A binder for this site on a conserved protein from Tepidicaulis has to accommodate two kinds of chemistry. The target begins with a stretch rich in proline and small aliphatic residues, while the neighboring helices carry closely spaced acidic and basic side chains. Covering the nonpolar surface means approaching charges of both signs.

Target sequence: MPSPIPVMAARWKEAWESLDPDRIADLYAPDAKHKSSVVARLAPEAKDNTLNGREEIRAYAKKVAGNISSFRADIIGVVTEGNKAAVEYWRVRNGEKAQRARVLELIEWEGEYLTDVRVYHE

Starting nanobody (VHH): QVKLEESGGGLVQAGGSLRLSCAASGSTSSIFRMGWFRQAPGKEREFVADISTLTGRTYYADSVKGRFTIYRDNYKNTVYLQMNSLKPEDTAVYYCNAKDYLYLRKYWGQGTQVTVSS

Structure prediction before any mutation:
């Protein structure tokens, strides 16, 4: 039985799976924040593993797209409260299902834009 | 269930224009993106253009930028692809595609043939 998925989680999944930096950046408000330990690996200059603003997120998405050939977020479940959701998913890079990782992504939005994203990896 | 019905394909000379239509019917309230892919003989299906039904934002493949325009009607259940300055390499079956957020499903039309002769 699939749980209802908020449109913002579906948009997030679609944009990141496209690996198109412009589609990814367009999800985020101009001053949105994106925090993840992966940020430290690809953008070591970012303070506290945090990207500040749409343009930093666009530049980061370019680096991600340059380092992998495909990305899938196979959603396990979503818990939603108002304009905030926790999205649990299997991250599959380059079609390598045996190397998948379990990820929890907290997303917050206002209207049509993400404003805060925090990513937790196992 | 969502059903997609394409129309507007045909034979046209290079430099000409066509407009494709895709009408969506059924449970369409959860569709958040509609667009077009194409597949030429012996090639993989490739992205052409899409439009967000939420924001109206459009995206295009590099090979069609400046020549093709995707847009929706006021009722938001039909998308159009205006194809101008057509080239023989645009010859393909064009498929309408829709994405749904409640079921995370992709829907495809049956395809419409576009043939551009030199």

All structures and binding outcomes described here were predicted computationally, and none was measured. Residues are numbered sequentially along each chain, not by an antibody scheme. Every change was made in the binder, and each variant was compared with the parent sequence, meaning the best design up to that point.

## D50->E

The change D50->E in CDR2 gave much lower predicted affinity. Binder D50 had formed a salt bridge with target R23 while lying near the like charge of target E14. Glutamate kept the charge but reached farther, perhaps upsetting that balance. The variant could not be placed reliably on the target, so its contacts were unknown.

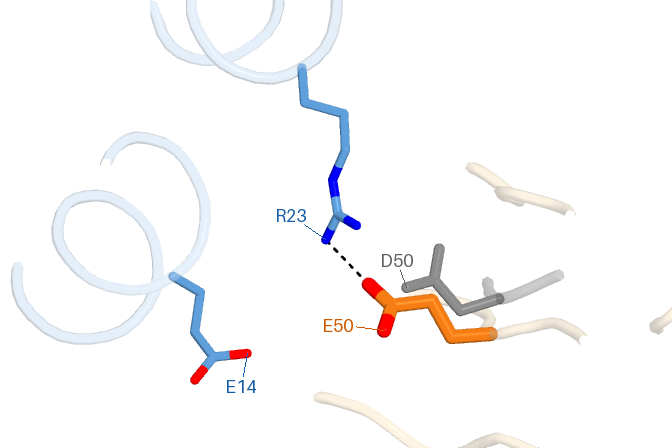
D50->E is shown with target E14 and R23, with the old side chain in gray, the new one in orange and target residues in blue. Here and below, any dashes link polar atoms that lie close in one sampled model; some don't hold up in repeat predictions, and the text doesn't count them.

## K99->R + Y101->I

With K99->R + Y101->I in CDR3, predicted affinity was far lower. Binder K99 had packed against target E14 and paired with its charge, and binder Y101 had rested on target V7. No dependable binding geometry emerged, and the effects of the two changes could not be separated.

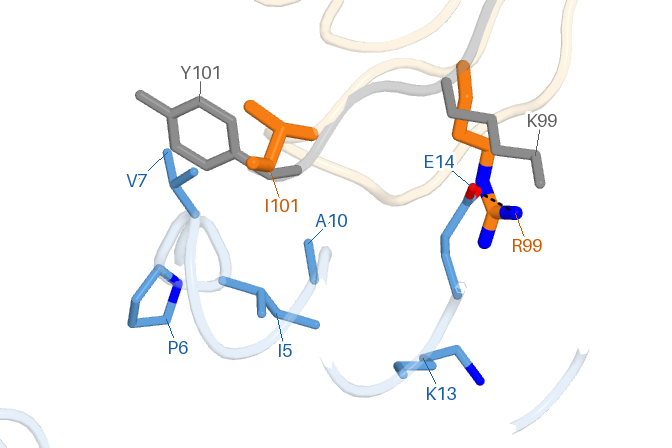
K99->R + Y101->I is shown with target I5, P6, V7, A10, K13 and E14.

## D100->E

Predicted affinity was higher after D100->E in CDR3. Neither acid made lasting contact with the target. Nearby, however, binder Y101 gained packing against target P6 and binder L102 against target P4, while binder K99 lost its packing against target E14. The longer side chain may have acted indirectly by adjusting the loop. This variant became the parent sequence.

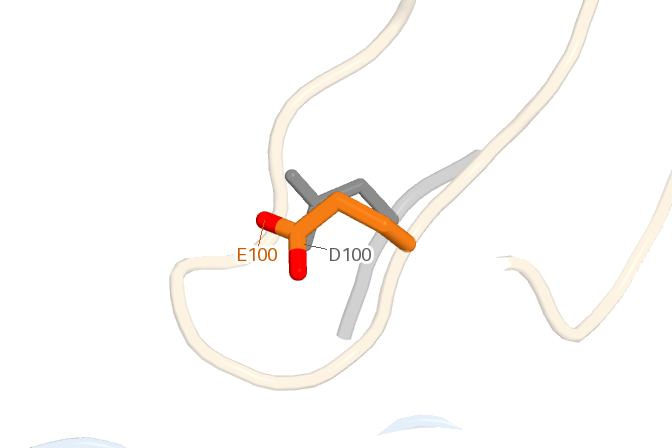
D100->E is shown with no target residue near enough to draw.

## L102->A

Shortening a CDR3 side chain through L102->A raised predicted affinity. Alanine gave up the leucine's contact with target P4 but retained the backbone-to-backbone hydrogen bond with target I5, and binder K99 again packed against target E14. The main chain seemed to matter more here than nonpolar bulk. The change joined E100 in the parent sequence.

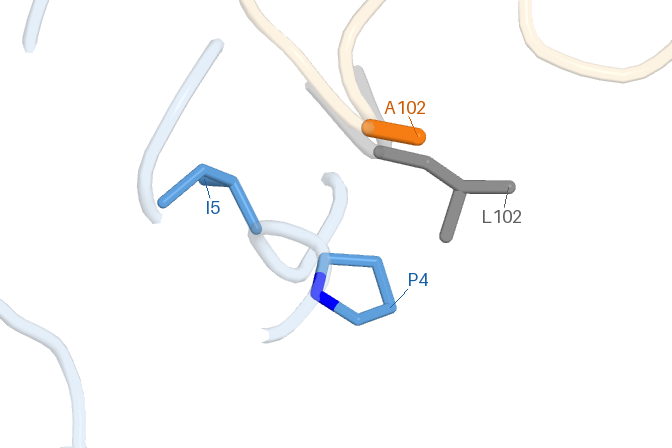
L102->A is shown beside target P4 and I5.

## T55->N

The CDR2 change T55->N left predicted affinity about the same. Asparagine preserved the packing against target E112 and added a hydrogen bond to it, while binder L54 lost contact with target R11. A new hydrogen bond often yields little when it merely replaces bonds to water. The parent sequence kept threonine.

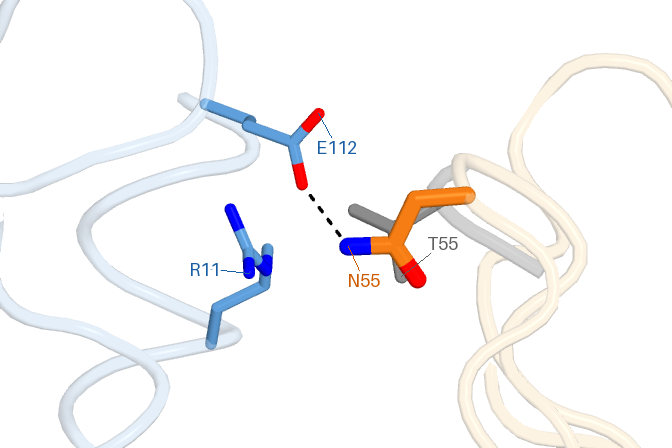
T55->N is shown with target R11 and E112.

## T55->S + Y59->H

Combining T55->S + Y59->H in CDR2 lowered predicted affinity sharply. Serine only grazed target E112, against which threonine had packed. Histidine still lay against target R23 but lacked the tyrosine's hydrogen bond to target D26. Either smaller side chain, or both, could have been responsible.

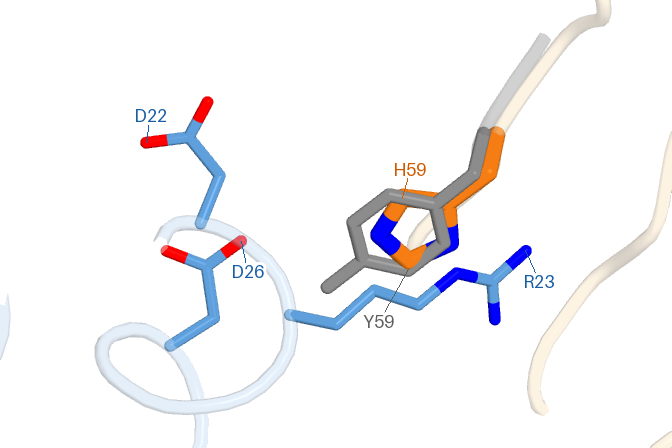
Y59->H is shown with target D22, R23 and D26.

## D50->N

The CDR2 variant D50->N had much lower predicted affinity. The neutral amide removed the repulsion from target E14, but also the salt bridge to target R23. Binder Y59 lost its hydrogen bond to target D26, and binder K99 its packing against target E14. Together with the glutamate result, this suggested that the position needed both the charge and the short reach of aspartate.

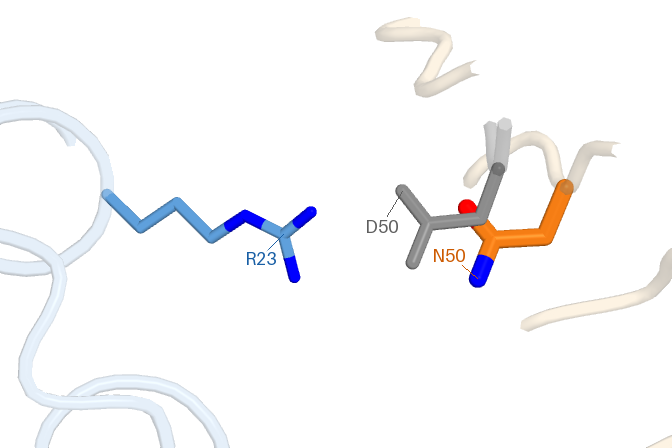
D50->N is shown beside target R23.

## F32->W + L54->D

Predicted affinity was lower for F32->W + L54->D, in CDR1 and CDR2 respectively. Tryptophan kept the phenylalanine's contacts with target A10, R11 and E14 and also reached target V7. Aspartate replaced packing against target R11 with a salt bridge, and binder A102 met target P4. These apparently favorable contacts did not explain the decline.

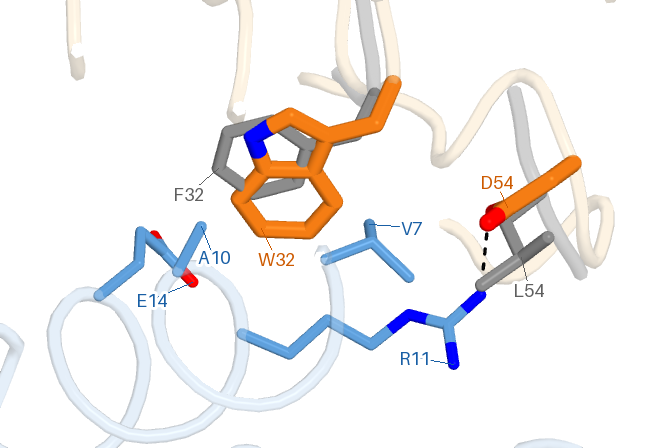
F32->W + L54->D is shown with target V7, A10, R11 and E14.

## A102->R

After A102->R in CDR3, predicted affinity was essentially unchanged. Arginine packed against target P4 and maintained the backbone hydrogen bond with target I5. There appeared to be room for a long, flexible side chain but no reward for it, and alanine stayed.

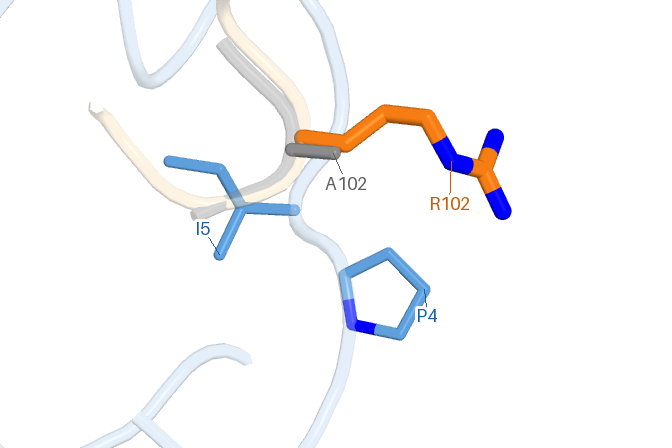
A102->R is shown with target P4 and I5.

## A102->V

At the same position, A102->V lowered predicted affinity. Valine touched target P4, but the backbone hydrogen bond to target I5 disappeared, as did the contact between binder Y103 and target P4. Unlike leucine, alanine and arginine, valine branches at the beta carbon, next to the backbone, which may have disturbed the pairing of the main chains.

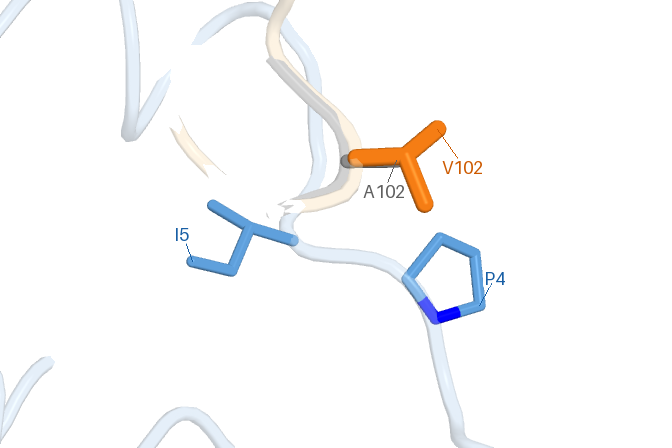
A102->V is shown with target P4 and I5.

## Y101->V

Far lower predicted affinity followed Y101->V in CDR3. Tyrosine had packed against target V7, whereas the valine variant had no reliably modelled bound arrangement. Beta branching, shared by the isoleucine tried earlier, may have been poorly suited to this part of the loop.

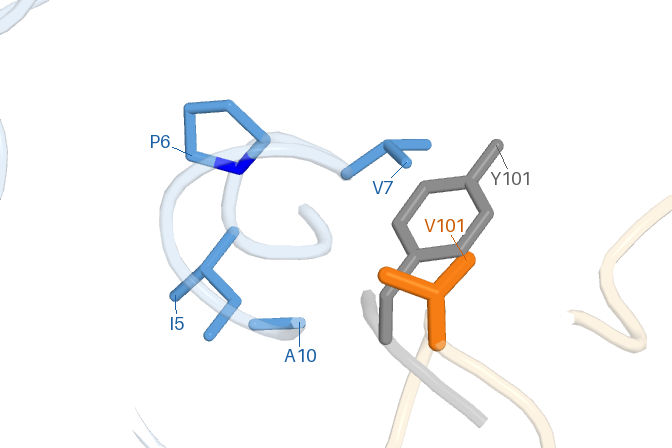
Y101->V is shown with target I5, P6, V7 and A10.

## Y59->F

Removing a CDR2 hydroxyl through Y59->F made little difference to predicted affinity. The hydrogen bond to target D26 was lost, as was the contact of binder L54 with target R11, but the ring packed against target D22, R23 and D26. The hydrogen bond thus seemed dispensable when a six-membered aromatic ring remained. The parent sequence retained tyrosine.

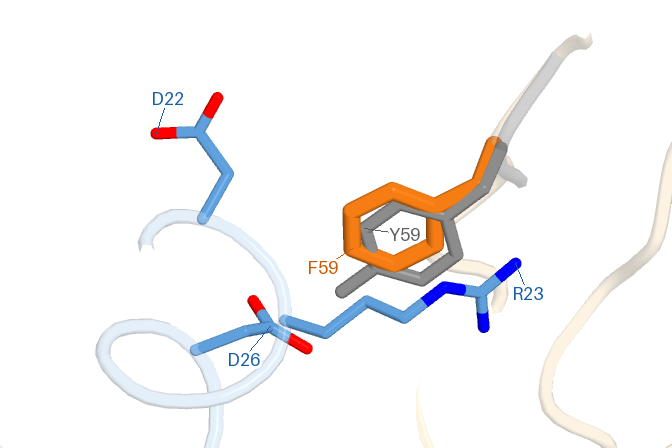
Y59->F is shown with target D22, R23 and D26.

## Y103->F

The corresponding change in CDR3, Y103->F, gave lower predicted affinity. Both rings packed against target P4, although binder K99 lost its packing against target E14 in the variant. The hydroxyl may have helped organize the loop, but the contacts showed no direct role for it.

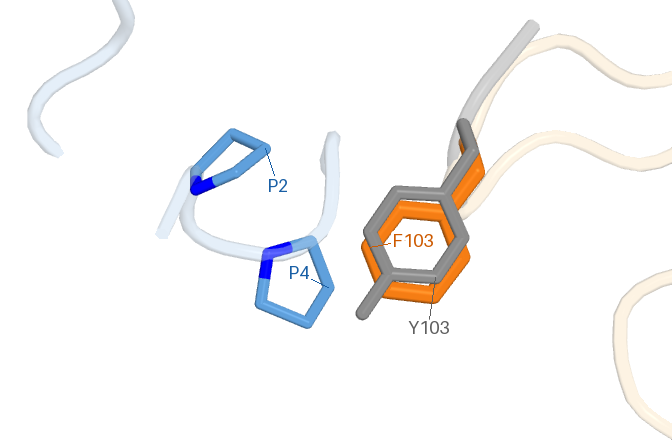
Y103->F is shown with target P2 and P4.

## Y101->A

Predicted affinity held roughly level with Y101->A in CDR3. Alanine still touched target V7, and binder L54 gained contact with that residue too. The ring was therefore apparently unnecessary, supporting the inference that valine had suffered from its shape rather than its smaller size. The change was not carried forward.

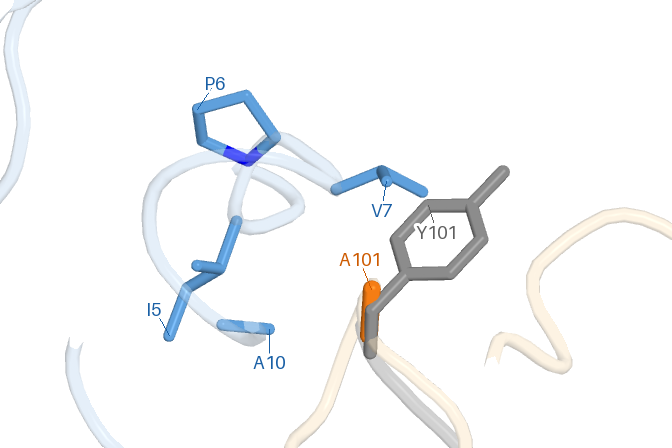
Y101->A is shown with target I5, P6, V7 and A10.

## Y101->W + A102->W

The CDR3 pair Y101->W + A102->W produced much lower predicted affinity. Binder W101 contacted target P6 as well as V7, and binder W102 added packing against target P4 while keeping the backbone bond to target I5. The contacts left the loss unexplained, though adjacent bulky rings may have strained the loop.

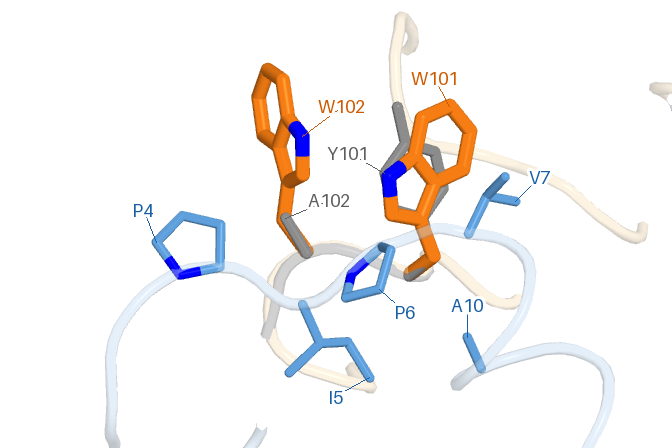
Y101->W + A102->W is shown with target P4, I5, P6, V7 and A10.

## F32->W

On its own, F32->W in CDR1 made predicted affinity far lower. The larger ring kept target R11 and E14 as partners but exchanged target A10 for V7, and binder L54 lost contact with target R11. Tryptophan may have fitted poorly against this helix. The milder decline of the earlier pair suggested that L54->D had partly compensated for it.

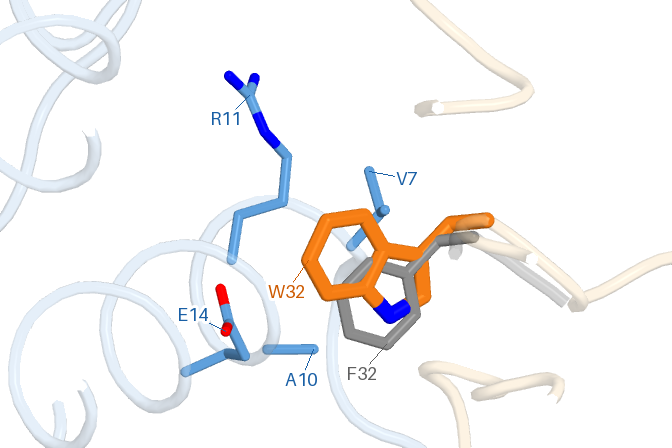
F32->W is shown with target V7, A10, R11 and E14.

## F32->Y + R33->L

With F32->Y + R33->L in CDR1, predicted affinity was higher. Tyrosine stayed against target A10 and R11, gaining target V7 and leaving target E14. Leucine kept the arginine's packing against target E14, but shed both that salt bridge and the nearby like charge of target R23. Binder L54 and K99 lost their packing against target R11 and E14, respectively. Relief of repulsion or a better seated ring could have accounted for the gain, but neither change was tested alone. Both were carried forward.

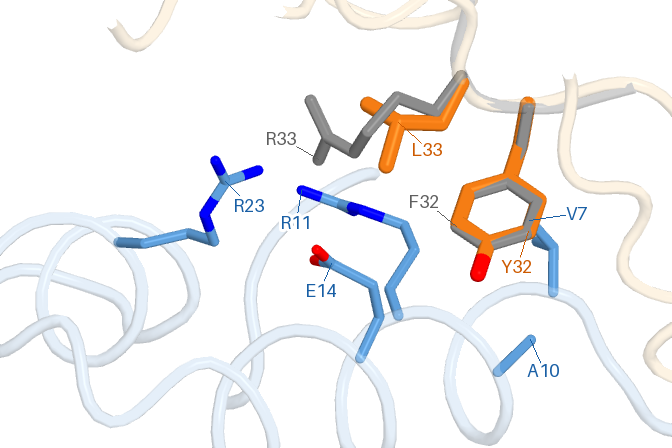
F32->Y + R33->L is shown with target V7, A10, R11, E14 and R23.

## The resulting design

The best design contained F32->Y + R33->L + D100->E + L102->A. Its predicted affinity was much higher than that of the starting nanobody, and its interface was modelled with confidence.

Final sequence: QVKLEESGGGLVQAGGSLRLSCAASGSTSSIYLMGWFRQAPGKEREFVADISTLTGRTYYADSVKGRFTIYRDNYKNTVYLQMNSLKPEDTAVYYCNAKEYAYLRKYWGQGTQVTVSS

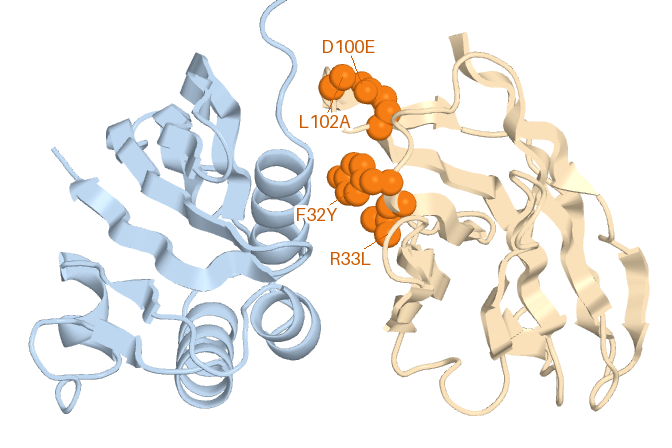
The final complex is shown with the target in pale blue, the binder in pale orange and the side chains that differ from the start as orange spheres.

## What the target asked of a binder

Along the target's nonpolar opening stretch, the predictions favored a backbone hydrogen bond from binder position 102 to target I5, for which alanine sufficed. Around it, binder Y103 lay against target M1, binder Y101 and L54 against target V7, and binder L104, which was never varied, against target I5, A10 and K13. In the binder, glutamate was preferred to aspartate at 100 and tyrosine to phenylalanine at 103, while 101 accepted tyrosine or alanine. Against the first target helix, the favored combination was binder Y32 with L33.

On the charged surface, the predictions favored aspartate at binder position 50, paired with target R23, and tyrosine or phenylalanine at binder position 59. Salt bridges from binder K99 to target E14 and from binder R57 to target D26 persisted, and target E112 accepted threonine or asparagine at binder position 55. The predictions argued against lengthening or neutralizing binder D50, and against giving the binder tryptophan at 32, beta-branched residues at 101 or 102, or tryptophans at both of those positions.